# Side-chain requirements of a minibinder against bacterial Endonuclease III

Endonuclease III is a bacterial DNA repair enzyme that removes oxidized pyrimidines. The site addressed here combined a short helical stretch with several neighboring loops and presented a number of arginines. Structures and outcomes alike were computed, so every statement about binding is a prediction and none is a measurement.

Target sequence: MATERRRPAPSAKAVAVNQRFGPLSTQAVTRIFNELAERIVPRSDLNFSTPFELLVAVVLSAHTTDRSVNAATATLFPVANTPKGLVALGVGKLLPYIRAVGLANQKARNVAALSQQLLDLHGGSIPSDRESLEALPGVGRKTANVVLNMVFGQPTIAVDTHVHRVANRLGLSASTTPEQTEEVLLARVPRKHLVNAHHYLLLHGRYTCIARRPECWRCPVARWCLFPAKTERPADASET

Starting binder, 77 residues: MSEEEFDEAQWRAYQRALQEVERAVRAGLPDRTDAEIEALYRRYFAGIDATPEEREIQRLELFSLVRNLEAQLRRRQ

Predicted complex (target, then binder):
């Protein structure tokens, strides 16, 4: 075992830290979202040019990275990017394009089937109601929330691991399920920020409030955040 | 790009551990000591694969969750 400097025992820090608890005040929530809105461009990391391309990309993105999806769609969408095109391509020819994406066989079946359903029931267009979206193969509540938000501008908030983690760390929610987190966010996020809140929280969690270790020393909302022990910049990263 | 989202089994195990703690908090006496919260962490998070740094962050997340749940329960009184 190396005897070099090691991090302090966690229990000592935990005992010293907890002096204030949530929920955040409404004023603090407002200041947090105003600040996130000034710092973050609320844009998806998925590449797409049309509502149908978005729907396919989000379905492919389940349980895999956006990088893998973007690599797959960069070759797929030039060949087939409409419901009719995806149906004509079929599962067998679709699968090679998405083979590197996690769960590719099931996703190929779902994408072909949802494309057919759009043609049969929705005139080839993306439906604007939650019930119709969730009836599409491969589309659950999270995917429907993304489509309703990004295609139709509805103030939905899809909850993934980043959104859940950030909401709890901030003291905005004390939730144990995505559904509980969604309910709290819809009630507490200022109306003017609802439409972009998913991306504010997601991108903040992806790039700053990281799961392994939040980077609190550069967090623009650290002053309002109720996370018990703010992290400090590693010593070798502080050179000027 | 989020590498943390690629491990679905880890995410589900983490969520289930949080739900077990929530259930315990709602069933028990309020205003737990830090030692009692630590015991909840050890009991329900032992099976979650994580580095020492990740474990410390998870502990802090659990402390925050428990304190916030207890605050919510007091407000209903």
């Amino acid at each position: 075992m190396a005897t070099e400097r090691r991090r302090p025992a966690p229990s000592a820090k935990a005992v010293a830290v907890n002096q204030r608890f949530g929920p955040l005040s409404t004023q603090a929530v407002t200041r947090i979202f105003n600040e996130l809105a000034e710092r973050i461009v609320p844009r998806s990391d998925l590449n797409f040019s049309t509502p149908f391309e978005l729907l396919v990309a989000v379905v492919l993105s389940a349980h895999t990275t956006d990088r893998s999806v973007n690599a797959a769609t960069a070759t797929l969408f030039p060949v087939a990017n409409t419901p009719k095109g995806l149906v004509a391509l079929g599962v067998g020819k679709l699968l090679p394009y998405i083979r590197a994406v996690g769960l590719a066989n099931q996703k190929a079946r779902n994408v072909a089937a949802l494309s057919q359903q759009l043609l049969d029931l929705h005139g080839g267009s993306i439906p604007s109601d939650r019930e119709s979206l969730e009836a599409l193969p491969g589309v659950g509540r999270k995917t429907a929330n993304v489509v309703l938000n990004m295609v139709f501008g509805q103030p939905t908030i899809a909850v993934d691991t980043h959104v859940h983690r950030v909401a709890n760390r901030l003291g905005l929610s004390a939730s144990t399920t995505p559904e509980q987190t969604e309910e709290v966010l819809l009630a507490r996020v200022p109306r003017k920020h609802l439409v972009n809140a998913h991306h504010y929280l997601l991108l903040h969690g992806r790039y700053t409030c990281i799961a392994r270790r939040p980077e609190c020393w550069r967090c623009p909302v650290a002053r309002w955040c109720l996370f018990p022990a703010k992290t400090e910049r590693p010593a070798d990263a502080s050179e000027t | 790009m989020s590498e943390e989202e690629f491990d679905e089994a880890q995410w589900r195990a983490y969520q289930r551990a949080l739900q077990e703690v929530e259930r315990a908090v709602r069933a028990g006496l309020p205003d737990r000591t830090d030692a009692e919260i630590e015991a909840l962490y050890r009991r329900y998070f032992a099976g979650i694969d994580a580095t020492p740094e990740e474990r410390e962050i998870q502990r802090l997340e659990l402390f925050s969750l428990v304190r916030n749940l207890e605050a919510q329960l007091r407000r209903r009184q």

The binder's first helix lay along target residues T161, H164 and T176–P178. Its third helix faced the target's R169, R212 and R213 and the loops containing F21 and F227. Each mutation was made in the current lead, the best design up to that point, and judged against it.

## Trial 1. Q15N

Binder Q15, in the first helix, packed against target P178. Shortening it to asparagine was predicted to be strongly beneficial, and this variant became the current lead.

N15 hydrogen-bonded to target H164 and packed against T176, suggesting that the shorter side chain placed its amide better. The binder also shifted: its M1 backbone and E3 engaged target R212, while its E8, E22 and I57 lost packing against target H63, T176 and P214, respectively. The gain may therefore have been partly indirect.

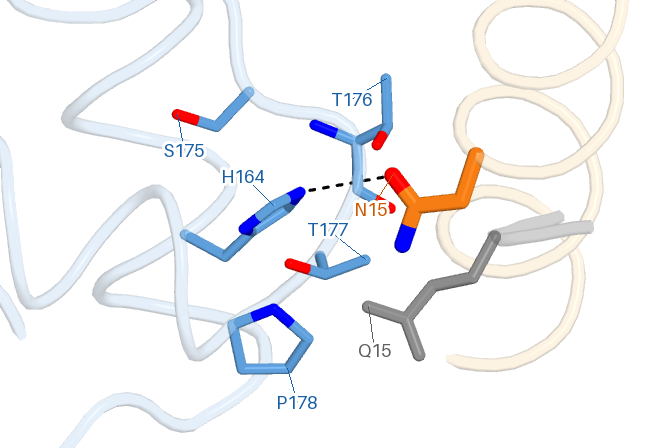
Q15N near target H164, T176 and P178, with the old side chain in gray, the new one in orange and target residues in blue. Dashes in these pictures mark polar contacts in a single prediction; the description keeps to bonds found in a majority of the models.

## Trial 2. N68Y

In the third helix, binder N68 rested against target F21 and hydrogen-bonded to the backbone of G22. Tyrosine here was predicted to be highly deleterious. The binder could no longer be placed reliably, perhaps because a bulky ring could not reproduce the amide's close approach to the loop.

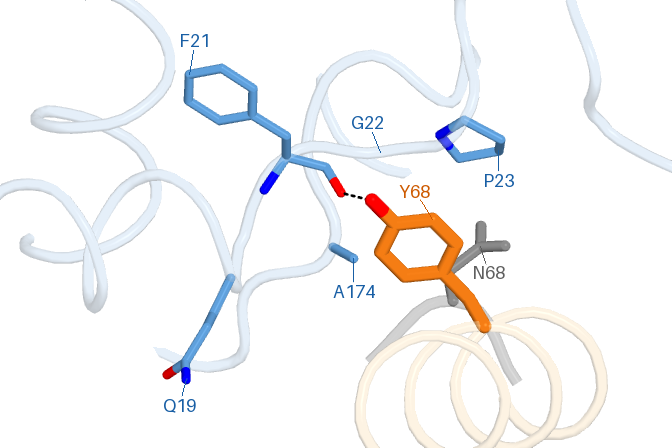
N68Y beside target F21, G22 and P23.

## Trial 3. N68K

The same asparagine, with its contacts to target F21 and G22, was next replaced by lysine. The prediction was again strongly deleterious.

K68 only grazed target N168, and the binder moved. Binder W11 lost contact with target P178, and N15 lost its interactions with H164 and T176. Both substitutions at position 68 suggested that a compact amide helped to fix the binder's orientation.

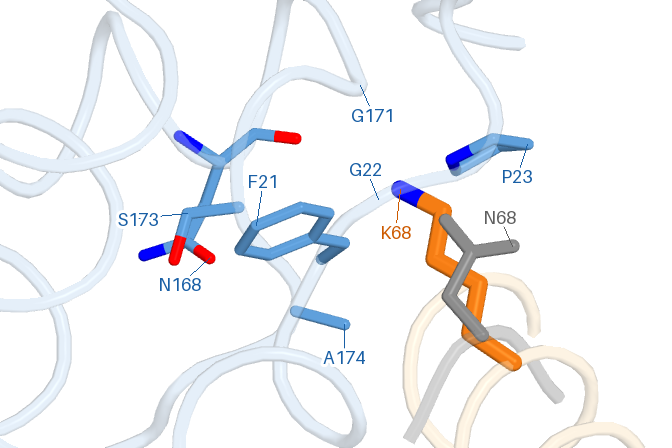
N68K with target F21, G22 and N168.

## Trial 4. D7E

In the current lead, D7 of the first helix hydrogen-bonded to target T161, formed a salt bridge with R165 and touched A211. Although glutamate preserved the charge, it was predicted to be markedly deleterious. No dependable binding mode emerged. One extra methylene may have carried the carboxylate beyond the point where it could meet both polar partners.

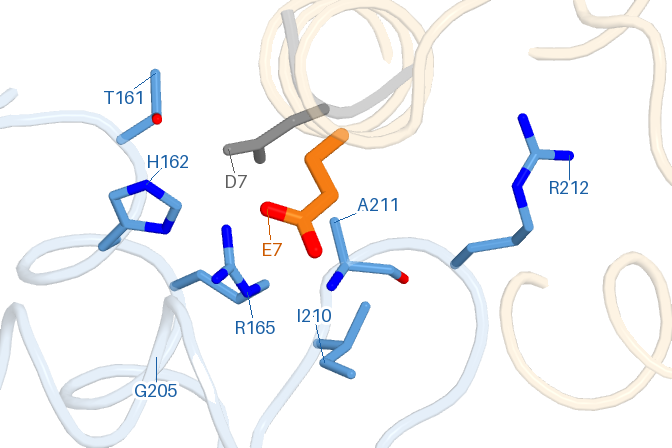
D7E laid onto the earlier design's pose, near target T161, R165 and A211.

## Trial 5. W11K

Binder W11, one helical turn further on, packed against target T161, H164 and P178. A strongly deleterious effect was predicted for lysine, and the placement of the binder became uncertain. A flexible chain probably could not replace the flat aromatic surface, and its positive charge may have been unwelcome near target R165.

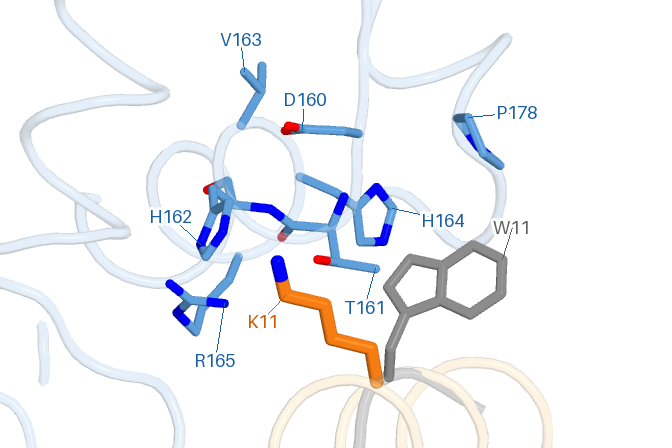
W11K overlaid on the earlier pose, with target T161, H164, R165 and P178.

## Trial 6. E61Y

Binder E61, in the third helix, packed against target R169 and F227 and formed a salt bridge with the arginine. Its replacement by tyrosine was predicted to be severely deleterious and left no convincing model of the complex. Any packing offered by the ring apparently could not compensate for the missing carboxylate.

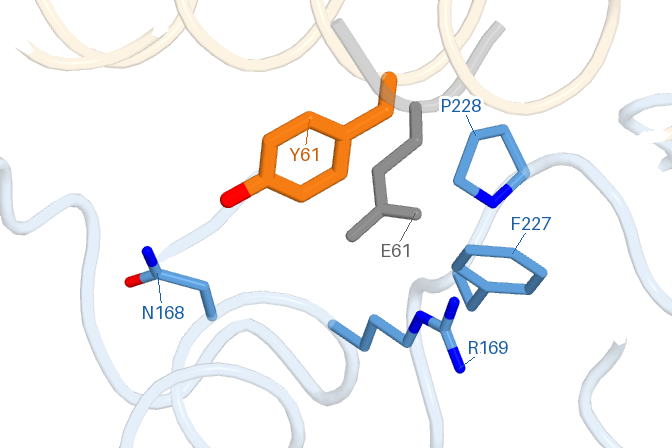
E61Y superimposed on the earlier pose, beside target R169 and F227.

## Trial 7. D7Y

Tyrosine was also tried in place of binder D7, the partner of target T161, R165 and A211. This mutation was predicted to be highly deleterious.

Y7 packed against target H162 and A211 but made neither of the aspartate's polar interactions. The binder shifted, breaking hydrogen bonds from its M1 to target R212 and from its Q19 and E22 to T176. Taken with D7E, this implied that the position needed both a negative charge and a short reach.

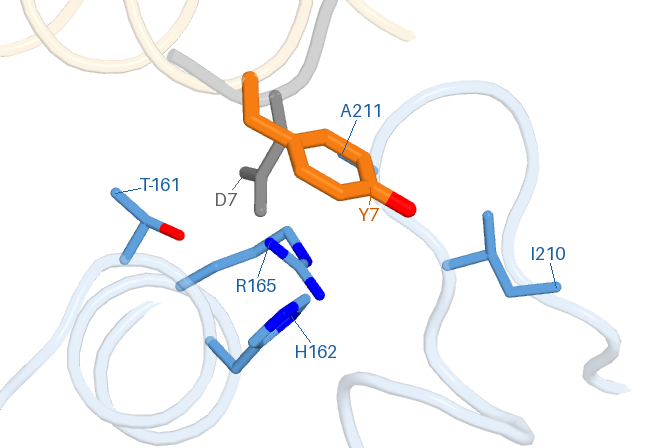
D7Y among target T161, H162, R165 and A211.

## Trial 8. E61D

Binder E61, which contacted target R169 and F227, was shortened to aspartate. The predicted effect was strongly deleterious, and the binder's position was poorly defined. Charge alone did not appear sufficient: glutamate's length was probably needed to reach the arginine while lying against the phenylalanine.

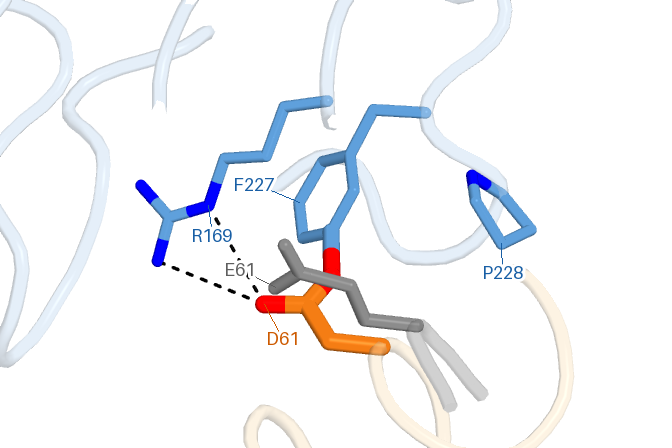
E61D near target R169, F227 and P228.

## Trial 9. E53R

Earlier in the third helix, binder E53 lay against target R213 and formed a salt bridge with it. Reversing the charge with arginine was predicted to be severely deleterious. No reliable pose was obtained, as might be expected if an attractive pair had become a repulsive one.

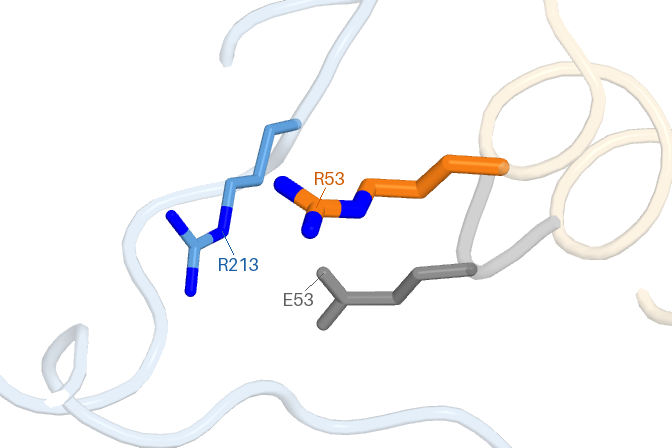
E53R beside target R213.

## Trial 10. W11F

Binder W11, which covered target T161, H164 and P178, was exchanged for phenylalanine. The mutation was predicted to be beneficial, and the design carrying Q15N+W11F became the current lead.

F11 kept all three contacts, and neighboring binder N15 now packed against target H164 as well as hydrogen-bonding to it. The smaller ring may have let N15 settle closer while preserving the aromatic surface that lysine lacked.

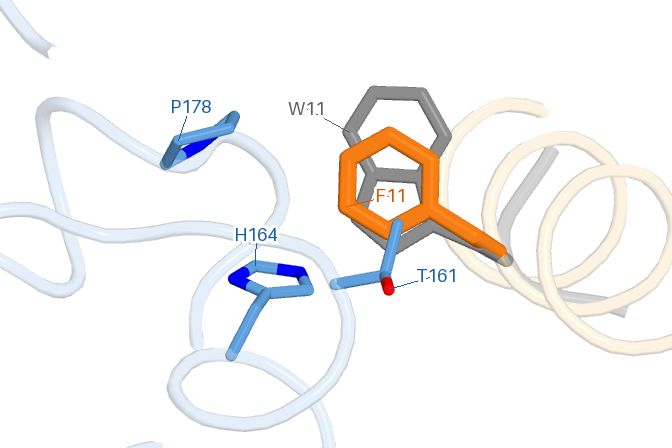
W11F against target T161, H164 and P178.

## Trial 11. Q72N

Late in the third helix, binder Q72 made only glancing contact with target A174. Asparagine was predicted to be neutral and was not carried forward. N72 packed against the target's Q19 and hydrogen-bonded to the backbone of its F21, so new contacts did not necessarily bring a predicted gain.

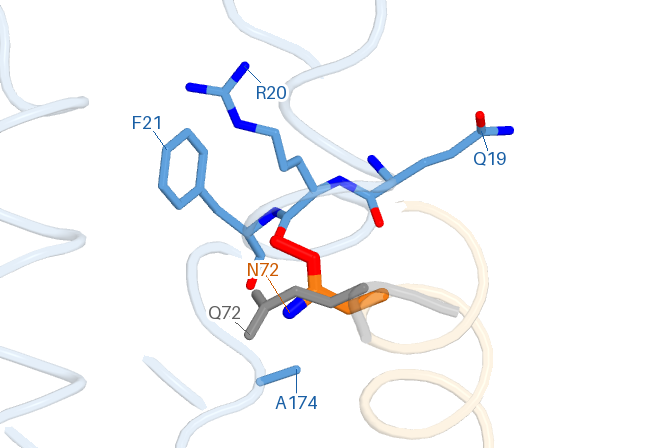
Q72N with target Q19, F21 and A174.

## Trial 12. F6H

Binder F6, in the first helix, packed against target A211 and R212. For histidine, the prediction was strongly deleterious, and the binder found no well-supported placement. The smaller, more polar ring was probably a poorer partner for the alanine and the arginine's hydrocarbon stem.

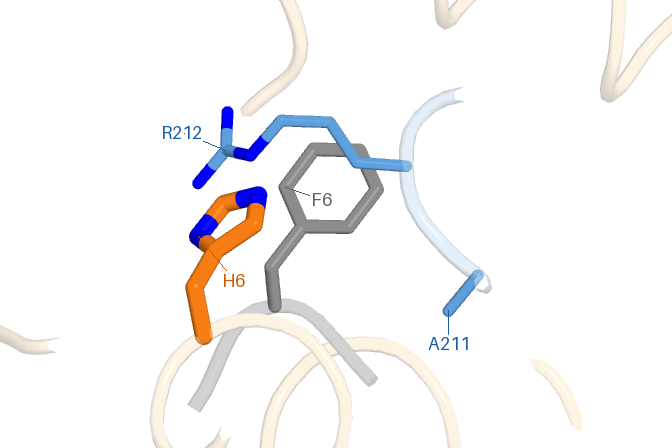
F6H laid onto the earlier pose, beside target A211 and R212.

## Trial 13. F63L

Binder F63, in the third helix, had no persistent contact with the target. Changing it to leucine was predicted to be neutral, leaving the current lead in place. L63 made no lasting contact either, which probably explained the tolerance.

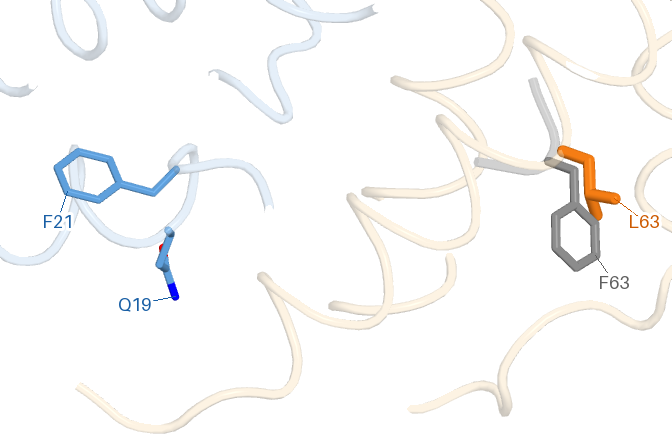
F63L with target Q19 and F21.

## Trial 14. L18M

Binder L18, in the first helix, rested on target T176. A neutral effect was predicted for methionine, which was not retained. M18 packed against the same threonine, suggesting that either hydrophobic side chain could serve.

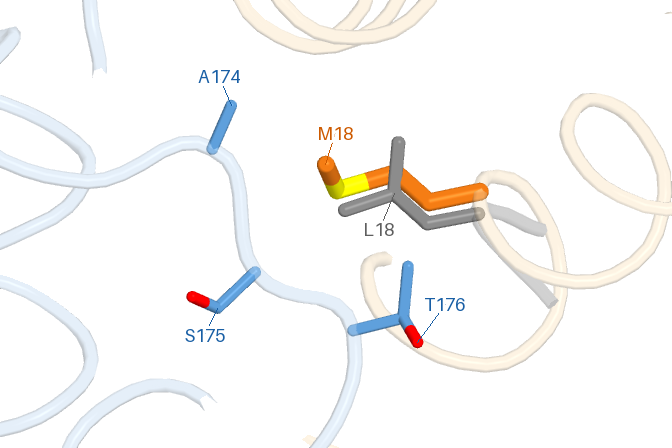
L18M beside target A174, S175 and T176.

## Trial 15. E61I

Isoleucine replaced binder E61, the residue bridging target R169 and F227. It was predicted to be highly deleterious, and the complex could not be modelled with confidence. With tyrosine and aspartate, this result indicated that neither nonpolar packing nor a shorter acid could stand in for glutamate.

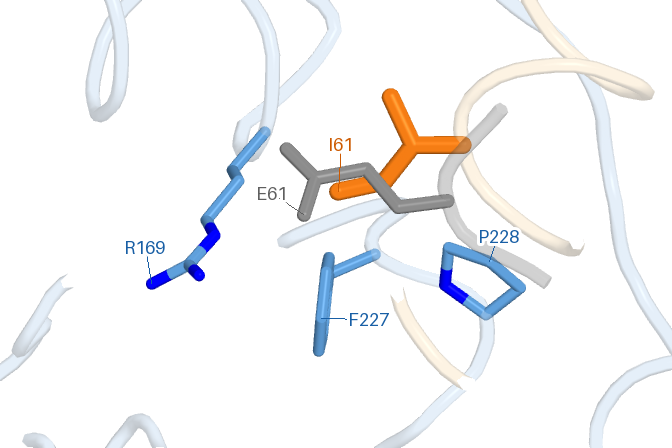
E61I overlaid on the earlier pose, near target R169 and F227.

## Trial 16. F6E

Binder F6, which lay against target A211 and R212, was changed to glutamate. Despite the nearby arginine, the mutation was predicted to be strongly deleterious and gave no trustworthy pose. As with histidine, the likely cause was lost hydrophobic packing. Target R212 also already had acidic partners in binder E3 and E54.

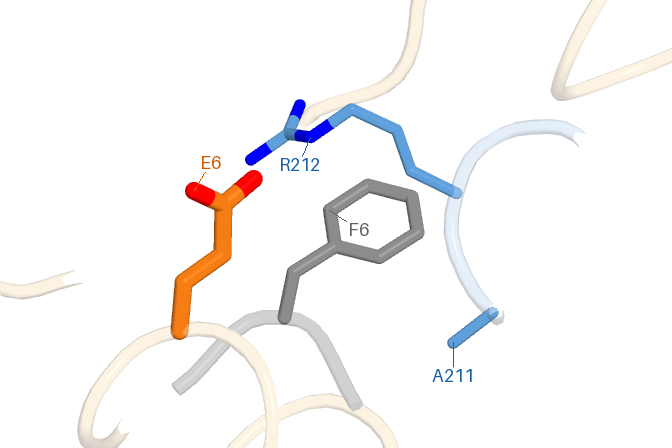
F6E superimposed on the earlier pose, with target A211 and R212.

## The final design and the requirements of the site

The best design overall carried Q15N+W11F. It was predicted to be a large improvement on the start, and its interface was modelled with confidence.

Final sequence: MSEEEFDEAQFRAYNRALQEVERAVRAGLPDRTDAEIEALYRRYFAGIDATPEEREIQRLELFSLVRNLEAQLRRRQ

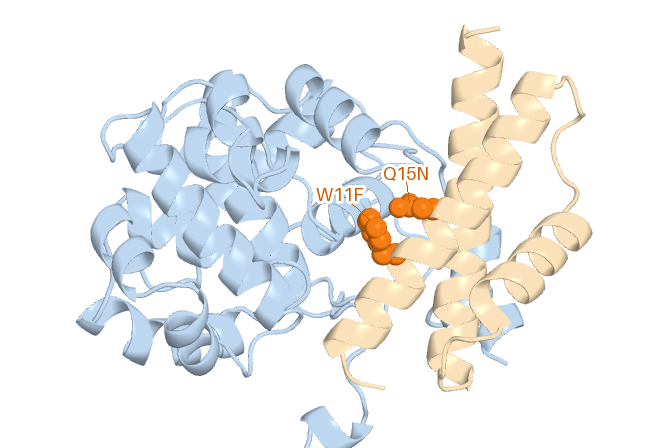
The final complex, with the target in pale blue, the binder in pale orange and the side chains that differ from the start as orange spheres.

On the binder's first helix, the predictions favored phenylalanine at position 6 against target A211 and R212, and aspartate at 7 for T161 and R165. They also favored a compact aromatic ring at 11 over T161, H164 and P178, and asparagine at 15 beside H164. On the third helix, they favored an acid at 53 for target R213, glutamate specifically at 61 for R169 and F227, and asparagine at 68 against F21 and G22. Binder positions 18, 63 and 72 tolerated the conservative changes tried.

The changes to avoid, according to the predictions, were removing or reversing the charges that met the target's arginines, replacing the phenyl or indole rings at 6 and 11 with polar side chains, and enlarging residue 68. Length mattered alongside charge: at positions 7 and 61, even exchanging one acid for the other was predicted to be strongly deleterious.